Reading the changes in an antibody against a RelE/ParE family toxin

The target is a bacterial toxin of the RelE/ParE family, and the site in question poses a problem of charge. Lys44, Lys45, Lys47, Arg49, Arg53 and Arg60 crowd together there, so a binder must answer a great deal of positive charge. Close by, Ile62, Ile77 and Gly78 offer a less polar strip that charge alone cannot use. The binder is an antibody Fv. H: and L: mark its heavy and light chains, each numbered sequentially from its first residue; residues without a prefix belong to the target. Structures and outcomes alike come from a computational model that scores predicted interfaces, not from measurement.

Target sequence: MHKYTVRIADSVVKKLSKLPTDVENKIVISIESLIHNPRPHGCKKLKARDGYRVRVGDYRIIYQIIDNILTVLVLDIGHRKDIYQ

Starting design: VH: EVQLQESGPSLVKPSQTLSLTCSVTGDSISSYAWSWIRKFPGNKLEYMGYIDYDGDTDYHPSLKSRISITRDTSKNQYYLQLNSVTTEDTATYYCASLNKGVWGAGTTVTVSS VL: DIVLTQSPATLSVTPGDSVSLSCRASQSVQKYLHWYQQKSHESPRLLIKYASERASGIPSRFSGSGSGTDFTLSINSVETEDFGMYFCQQASLDDVTFGGGTKLEIK

The two are predicted to dock like this:
Amino acid sequence: MHKYTVRIADSVVKKLSKLPTDVENKIVISIESLIHNPRPHGCKKLKARDGYRVRVGDYRIIYQIIDNILTVLVLDIGHRKDIYQ
Amino acid sequence: EVQLQESGPSLVKPSQTLSLTCSVTGDSISSYAWSWIRKFPGNKLEYMGYIDYDGDTDYHPSLKSRISITRDTSKNQYYLQLNSVTTEDTATYYCASLNKGVWGAGTTVTVSS
Amino acid sequence: DIVLTQSPATLSVTPGDSVSLSCRASQSVQKYLHWYQQKSHESPRLLIKYASERASGIPSRFSGSGSGTDFTLSINSVETEDFGMYFCQQASLDDVTFGGGTKLEIK
């Protein structure tokens, strides 16, 4: 099993800093878990673009996997309001 | 090369269930996520939902109470059921892999008494 | 939901004209916008992915540009086979919506 380097887009770092601390911590823990398994149980390929997502509570983490350089690029995070309606 | 073909009835009566089949050739349906999309008269497209490569589904909230997407991996087919149809469900229905940008030719379903 | 507004609704041209079709998003979709062509009774055909990348087999007269909220599909020297409907589709945050379409028709 290979370890991946995780790189986080500046826009994602900015979005994380605006979240409540407990939510930010849960998302960071999920991102860090991708170091050891970039395709965890519950990850899904994106419907209409390259990449993957995982869910953390009400949020989704959008990322790409570059296997040949063992790198995960975290490209976005987003809230899904309608999940709780 | 992946190809998709929709099949099912062209006419369904109001309050009945619309049932459609998508037959997939050129790859296994266990390899990708597979969607249903419809195009209304007037050319408006609506994303309906998908079934992913491990069988989990996700539906558009406006349809969640009456839509079901299922699959049969042994036949390499996936299915749409839309319950309690009205004339507003008259549309051309497409199966698609939106990640690959590949669609079927569509099947037109008219809901009419 | 992210609303995609396409303009014009109909564009009547003579073969050989060059045209531009607009798609505007209600909020940023970054580069995650795709363009499709659909002729009558045919499946939609992917033309442009990620705002500007031509899909495999698409002629070079088709090009895409834009990012964020404003996107353009350009057809340089329209051919008779190009008439039909054109849709934009966004894929931001694994959400999918479609534009209302532009009909390209012969004058």

In the starting design, H:Asp52 and H:Asp56 pair with Lys44, and H:Asp58 pairs with Lys47 and Arg55. L:Asp94 pairs with Lys47 and Arg53. H:Leu98 and L:Ala91 sit against Ala48. This is the first working design, and each design below is compared with the working design of its moment.

The first design changes L:Tyr50Arg, in the second light-chain loop. The tyrosine packs against Arg49 and hydrogen-bonds to the backbone of Asp50. The L:Tyr50Arg mutant is predicted to bind the target far less avidly than the working design, which stays in place. The model finds no reliable placement for it, so there are no new contacts to read. Setting a positive charge beside Arg49 probably causes repulsion.

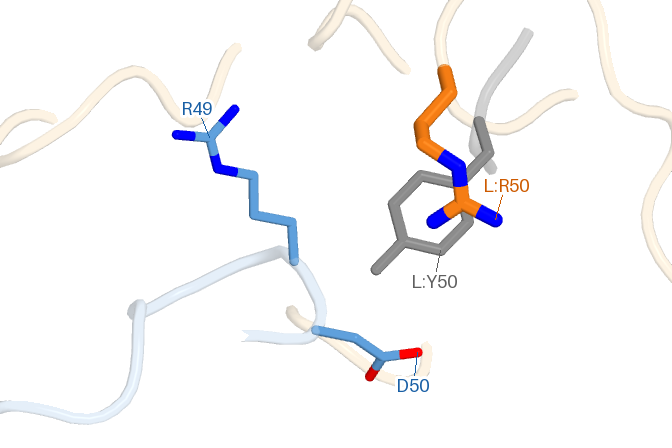
L:Tyr50Arg near Arg49 and Asp50, with the old side chain gray, the new one orange and the target blue. Throughout, dashed lines are the polar contacts of just the one model drawn; a bond that most other predictions lack is treated as absent in the text.

Next come H:Tyr53Ala + L:Asp94Arg. H:Tyr53, in the second heavy-chain loop, packs on Lys45. L:Asp94, in the third light-chain loop, packs on Leu46 and Lys47, hydrogen-bonds to Lys47, and forms salt bridges with Lys47 and Arg53. Introducing the pair into the binder sharply decreases its predicted affinity, and it is set aside. The interface is not resolved with confidence. Reversing the charge at L:94 likely hurts, though the pair cannot be separated.

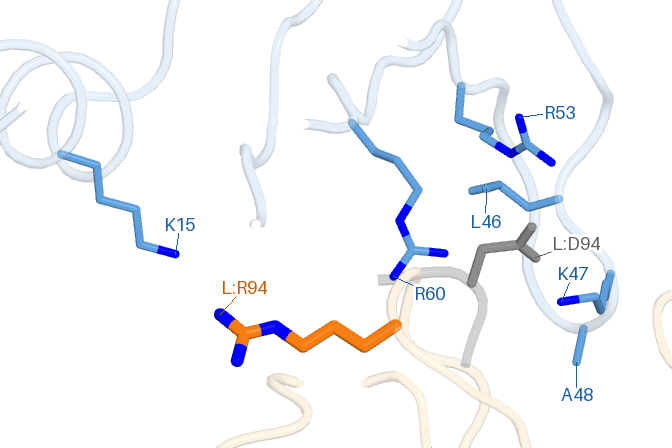
L:Asp94Arg laid onto the earlier design's pose, near Lys15, Leu46, Lys47, Ala48, Arg53 and Arg60.

The next design joins H:Tyr53Arg + L:Ala91Leu. H:Tyr53 still packs on Lys45, while the small L:Ala91 rests against Ala48 and Arg49. Where both changes are made, this binder's predicted affinity slips badly, and the working design is kept. Again the model cannot place the binder dependably. Arginine near Lys45 adds like charge, and leucine may be too bulky for its spot; either could contribute.

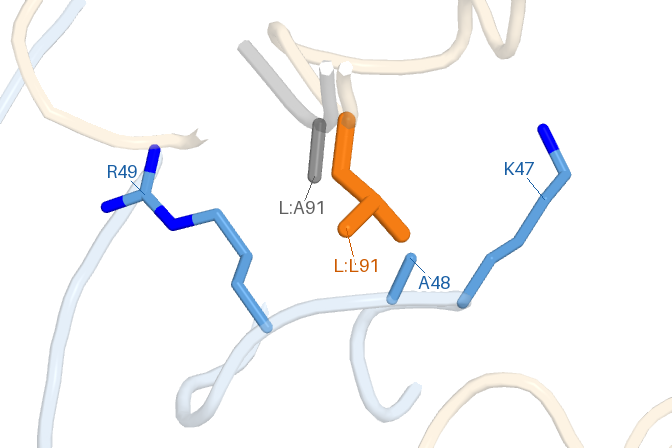
L:Ala91Leu laid onto the earlier design's pose, near Lys47, Ala48 and Arg49.

H:Tyr53Trp is made alone, replacing the ring that packs on Lys45 with a larger one. The substitution is predicted to be about neutral with respect to affinity, so it is not carried forward. The tryptophan reaches Cys43, Lys44 and Lys45, and the backbone of H:Ser31 gains a hydrogen bond to Lys45. Why this wider contact brings no predicted benefit is not evident from the model.

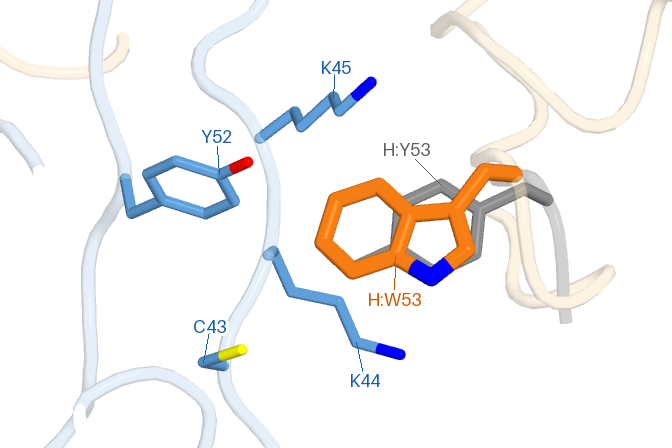
H:Tyr53Trp near Cys43, Lys44, Lys45 and Tyr52 of the target.

L:Leu93Val + L:Asp94Leu alter neighbors in the third light-chain loop. L:Leu93 packs on Asp76 and Gly78, and its backbone hydrogen-bonds to Arg60; L:Asp94 holds Lys47 and Arg53. The modeled complex suggests that the pair, versus the working design, greatly loosens binding, so neither change is kept. No trustworthy arrangement emerges. The loss of negative charge at L:94 is a likely factor, but the valine may also matter.

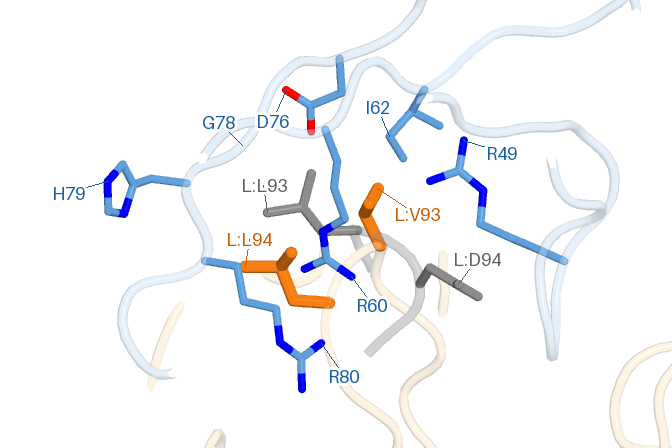
L:Leu93Val and L:Asp94Leu laid onto the earlier design's pose, near Arg49, Arg60, Ile62, Asp76, Gly78, His79 and Arg80.

Now H:Tyr53Asn + L:Leu93Phe, at positions where the old residues pack on Lys45 and on Asp76 and Gly78. Variant H:Tyr53Asn + L:Leu93Phe, scored against the target: a predicted gain in affinity. Both changes enter the working design. L:Phe93 spreads over Arg60, Ile62, Asp76, Ile77 and Gly78, while H:Asn53 only grazes Lys45. L:Asp94 also gains a salt bridge with Arg60. The larger aromatic surface is a plausible reason, but the test does not divide the credit.

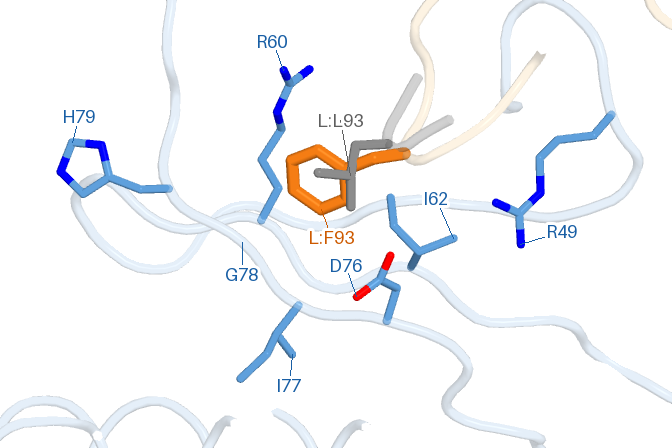
L:Leu93Phe near Arg49, Arg60, Ile62, Asp76, Ile77, Gly78 and His79.

L:Tyr32Asp changes the first light-chain loop, where the tyrosine packs on Arg49 and hydrogen-bonds to it. The L:Tyr32Asp mutant is predicted to bind less avidly than the working design, which is unchanged. The aspartate still packs on Arg49 and forms a salt bridge with it, but H:Asp56 no longer packs on Lys44. Perhaps the new charge does not repay the loss of the larger aromatic side chain.

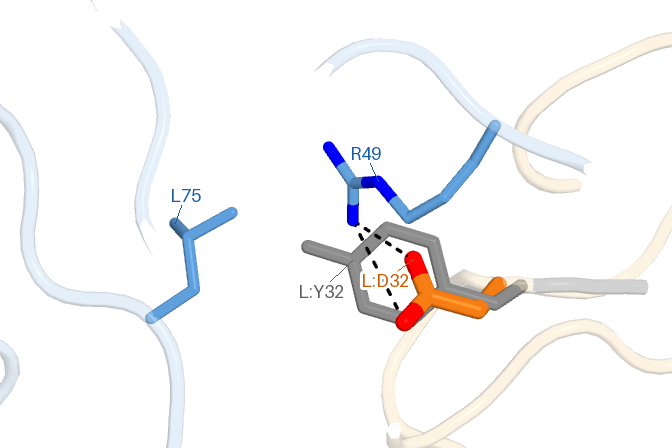
L:Tyr32Asp near Arg49 and Leu75.

H:Ser31Tyr + L:Phe93Tyr come together. The backbone of H:Ser31 hydrogen-bonds to Lys45, and L:Phe93 covers the strip from Arg60 to Gly78. Introducing both into the binder decreases its predicted affinity, and neither is retained. H:Tyr31 makes only slight contact with Lys45. L:Tyr93 gains a hydrogen bond to Asp76 and touches Ile83, but gives up Arg60, Ile77 and Gly78. H:Asp54 also loses its salt bridge with Lys44. These scattered losses may outweigh the gain.

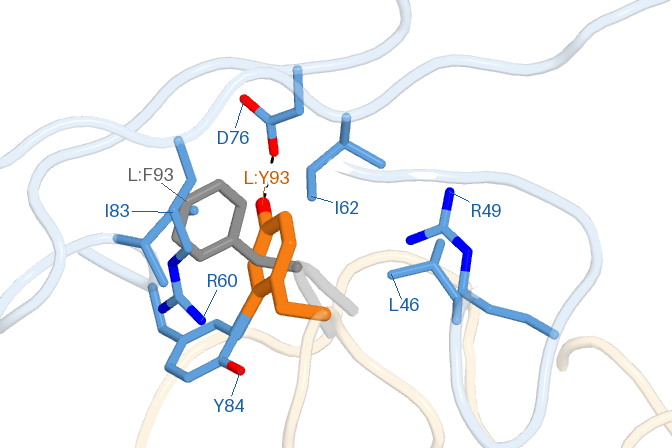
L:Phe93Tyr near Leu46, Arg49, Arg60, Ile62, Asp76, Ile83 and Tyr84.

H:Asp52Asn + L:Tyr50Phe each remove a polar feature. H:Asp52 packs on Lys44 and forms a salt bridge with it; L:Tyr50 packs on Arg49 and bonds to the Asp50 backbone. Where both are made, this binder's predicted affinity slips, and the working design stands. H:Asn52 still packs on Lys44 and now bonds to the Lys45 backbone, but the salt bridge is gone. L:Phe50, lacking the hydroxyl, loses its hydrogen bond and hardly meets Arg49. Either loss may contribute.

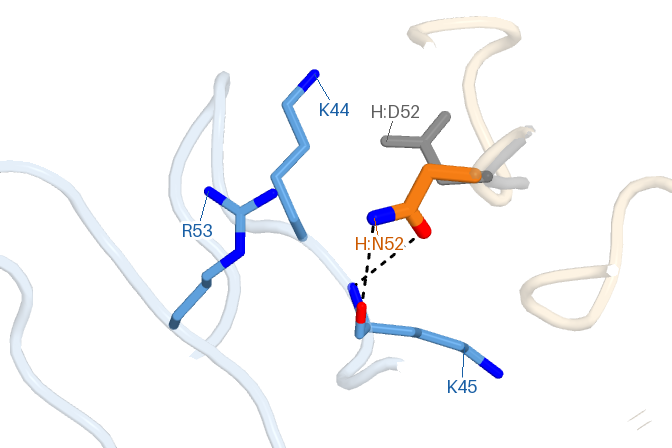
H:Asp52Asn near Lys44, Lys45 and Arg53.

L:Phe93Thr + L:Asp95Ala return to the third light-chain loop. L:Phe93 packs along Arg60, Ile62, Asp76, Ile77 and Gly78, and L:Asp95 forms a salt bridge with Lys81. The double substitution is predicted to reduce affinity severely, so it is dropped. The model offers no dependable view of the new contacts. Threonine is much smaller than phenylalanine, and alanine cannot pair with lysine; both deficits may count.

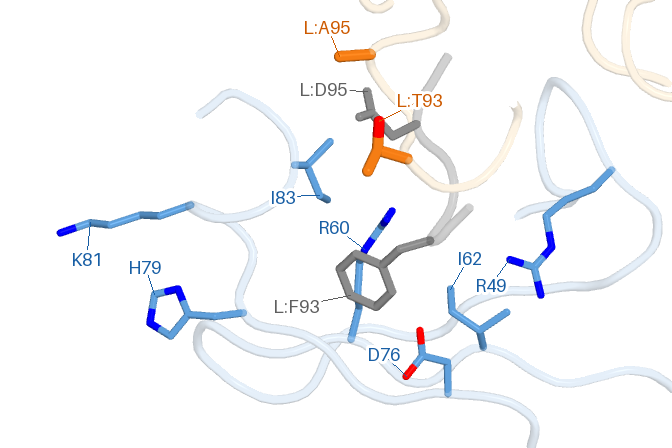
L:Phe93Thr and L:Asp95Ala near Arg49, Arg60, Ile62, Asp76, His79, Lys81 and Ile83.

H:Tyr32Asn sits in the first heavy-chain loop, where the tyrosine makes only marginal contact with Lys45. The modeled complex suggests that this change, versus the working design, greatly tightens binding, and it is carried forward. The asparagine itself touches Lys45 no more firmly. Elsewhere, H:Asn53 gains a hydrogen bond to the Cys43 backbone, H:Asn99 gains one to the Leu46 backbone, and the backbone of L:Phe93 gains one to Arg49. Some other contacts disappear. The smaller side chain may let its neighbors settle differently, but the contacts do not fully explain so large an effect.

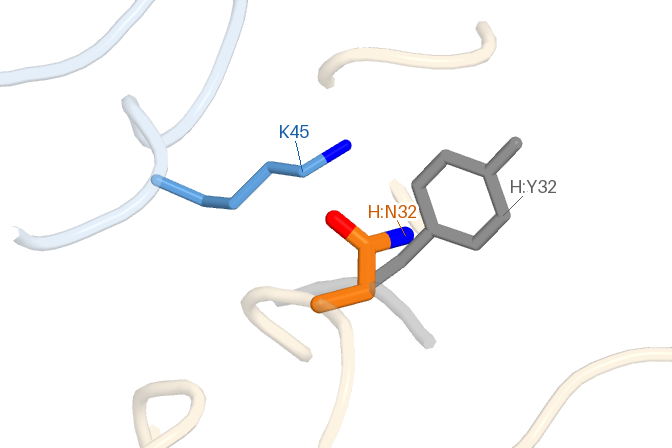
H:Tyr32Asn near Lys45.

H:Leu98Met + L:Tyr50Met follow. H:Leu98, in the third heavy-chain loop, packs on Ala48; L:Tyr50 packs on Arg49 and bonds to the Asp50 backbone. Variant H:Leu98Met + L:Tyr50Met, scored against the target: a predicted loss in affinity. The working design remains. H:Met98 keeps its contact with Ala48, whereas L:Met50 holds no lasting contact. Losing the tyrosine's hydrogen bond is a likely part of the cause, though the pair is not separated.

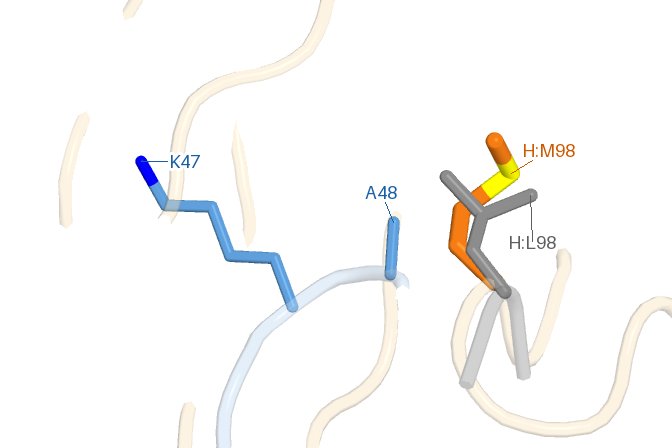
H:Leu98Met near Lys47 and Ala48.

L:Tyr50Phe + L:Asp94Tyr pair the loss of a hydroxyl with the loss of an acid. L:Tyr50 keeps its earlier contacts, while L:Asp94 packs on Leu46, Lys47 and Arg53, hydrogen-bonds to Lys47, and forms a salt bridge with Arg53. The double mutant is predicted to bind far less avidly than the working design and is not adopted. Its interface cannot be read with confidence. An uncharged tyrosine cannot replace the salt bridge, which probably contributes.

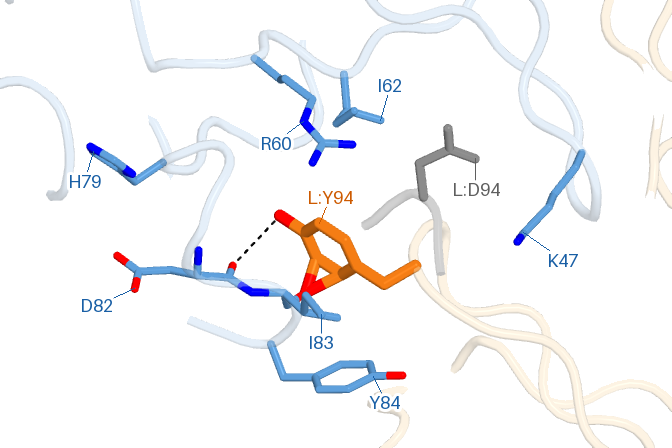
L:Asp94Tyr near Lys47, Arg60, Ile62, His79, Asp82, Ile83 and Tyr84.

H:Asn53Asp + L:Asp94Leu are next. The side chain of H:Asn53 hydrogen-bonds to the backbone of Cys43 and Lys45; L:Asp94 still engages Lys47 and Arg53. Introducing the pair into the binder sharply decreases its predicted affinity, and it is rejected. H:Asp53 keeps only a faint touch on Lys45. L:Leu94 retains the backbone hydrogen bond to Lys47 and packs on Arg60, Ile62 and Ile83, but its side chain cannot form a salt bridge. That loss likely matters, alongside the change at H:53.

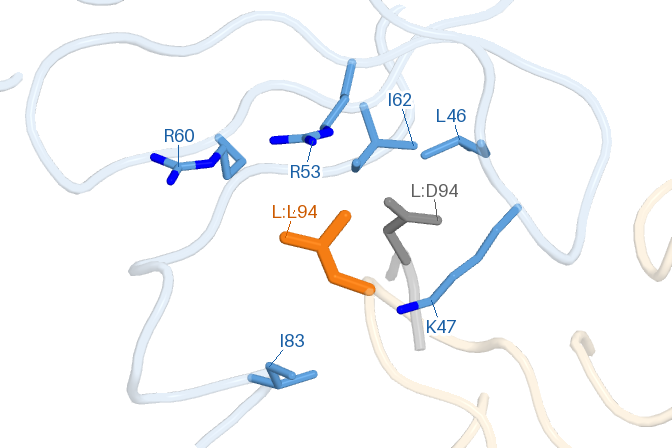
L:Asp94Leu near Leu46, Lys47, Arg53, Arg60, Ile62 and Ile83.

H:Asn53Glu + H:Asp58Tyr both fall in the second heavy-chain loop. H:Asn53 bonds to the backbone of Cys43 and Lys45, and H:Asp58 forms a salt bridge with Lys47. Where both are made, this binder's predicted affinity slips badly, and the working design holds. H:Glu53 keeps the bond to the Lys45 backbone but not to Cys43, and H:Tyr58 only brushes Tyr84. L:Asp94 also loses its salt bridge with Arg53. Less charge pairing is a reasonable explanation, shared between the changes.

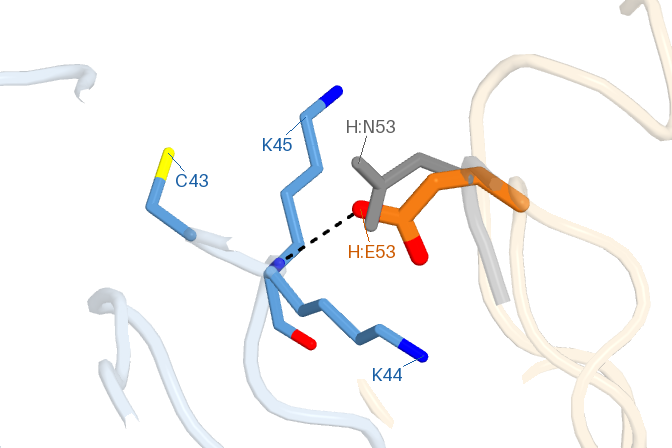
H:Asn53Glu near Cys43, Lys44 and Lys45.

L:Phe93Leu is made alone. The phenylalanine packs from Arg60 and Ile62 to Asp76, Ile77 and Gly78, and its backbone hydrogen-bonds to Arg49. The substitution is predicted to reduce affinity, so the phenylalanine stays. The leucine packs only on Asp76, and the backbone bond is gone. Its smaller, nonaromatic side chain probably covers too little of the strip.

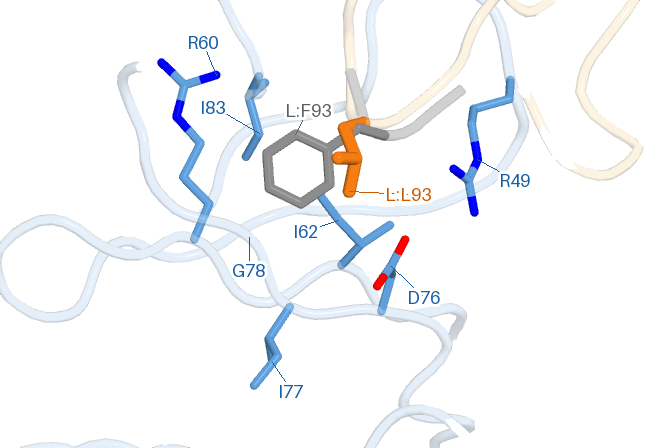
L:Phe93Leu near Arg49, Arg60, Ile62, Asp76, Ile77, Gly78 and Ile83.

L:Asp94Pro, also made alone, replaces the residue that packs on Leu46, Lys47 and Arg53 and forms a salt bridge with Arg53. The modeled complex suggests that L:Asp94Pro, versus the working design, greatly loosens binding, and the aspartate is retained. The proline keeps the backbone hydrogen bond to Lys47 and packs on Ile83 and Tyr84, but the salt bridge is lost. An uncharged side chain likely suits this basic neighborhood poorly.

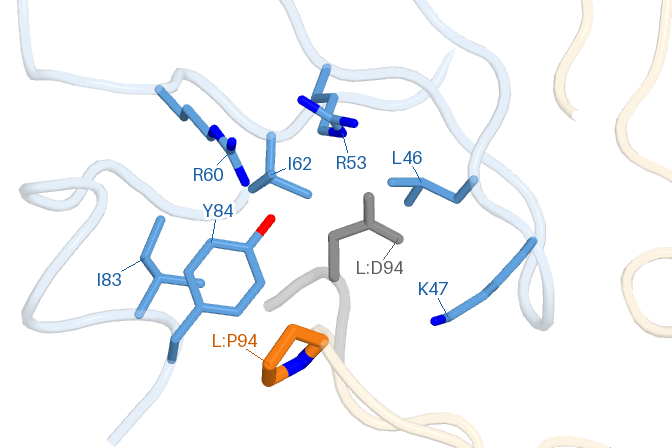
L:Asp94Pro near Leu46, Lys47, Arg53, Arg60, Ile62, Ile83 and Tyr84.

H:Asn99Ile + L:Asp94Leu change both chains. H:Asn99, in the third heavy-chain loop, packs on Ala48 and Arg49, hydrogen-bonds to the Leu46 backbone, and shares a backbone-to-backbone bond with Lys47. L:Asp94 has the contacts just described. Variant H:Asn99Ile + L:Asp94Leu, scored against the target: a large predicted loss in affinity. Neither change is kept. H:Ile99 packs on Leu46 and Ala48 without those hydrogen bonds, and L:Leu94 packs on Arg53, Arg60, Ile62 and Ile83 without a salt bridge. Both losses of polar pairing may contribute.

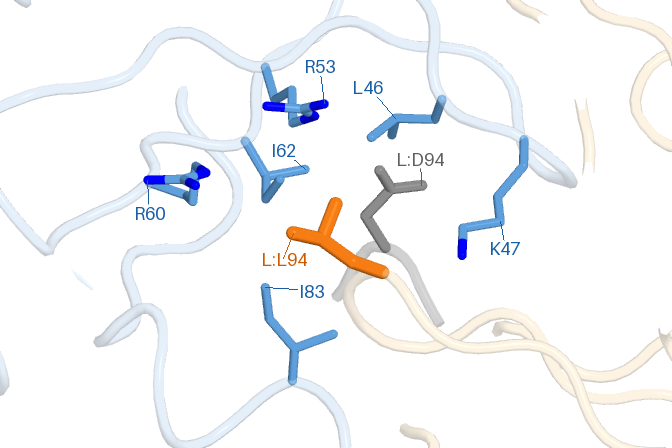
L:Asp94Leu near Leu46, Lys47, Arg53, Arg60, Ile62 and Ile83.

The best design overall is therefore the start with H:Tyr32Asn, H:Tyr53Asn and L:Leu93Phe, and its predicted affinity is far above that of the start.

Final design: VH: EVQLQESGPSLVKPSQTLSLTCSVTGDSISSNAWSWIRKFPGNKLEYMGYIDNDGDTDYHPSLKSRISITRDTSKNQYYLQLNSVTTEDTATYYCASLNKGVWGAGTTVTVSS VL: DIVLTQSPATLSVTPGDSVSLSCRASQSVQKYLHWYQQKSHESPRLLIKYASERASGIPSRFSGSGSGTDFTLSINSVETEDFGMYFCQQASFDDVTFGGGTKLEIK

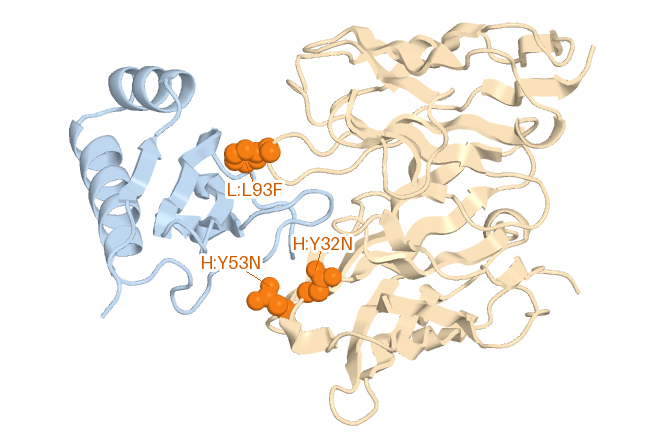
The whole final complex, with the target pale blue, the binder pale orange and the side chains that differ from the start as orange spheres.

What does this target want from a binder? The predictions favor acids facing its lysines and arginines. L:Asp94 is the clearest case: proline alone is predicted to be far worse, and arginine, leucine and tyrosine fare no better in combinations. H:Asp52 and H:Asp58 appear useful for Lys44 and Lys47, though each was changed only alongside another residue. At L:93, the predictions favor a broad aromatic side chain over the less polar strip; leucine alone is worse, and tyrosine and threonine do poorly in pairs. At L:50, keep tyrosine for Arg49 and the Asp50 backbone, and avoid arginine. At L:32, tyrosine is preferred to aspartate, a reminder that adding an acid does not always help.

The heavy chain calls for more caution. H:Asn32 is strongly favored for reasons the contacts only partly show. At H:53, asparagine belongs to the best design and can bond to the target's backbone, but its own contribution was never isolated; tryptophan merely matches the original tyrosine. H:Asn99 seems worth keeping for its hydrogen bonds, again on paired evidence. Above all, the predictions advise against placing positive charge toward this basic patch, or trading a well-paired acid for a greasy side chain.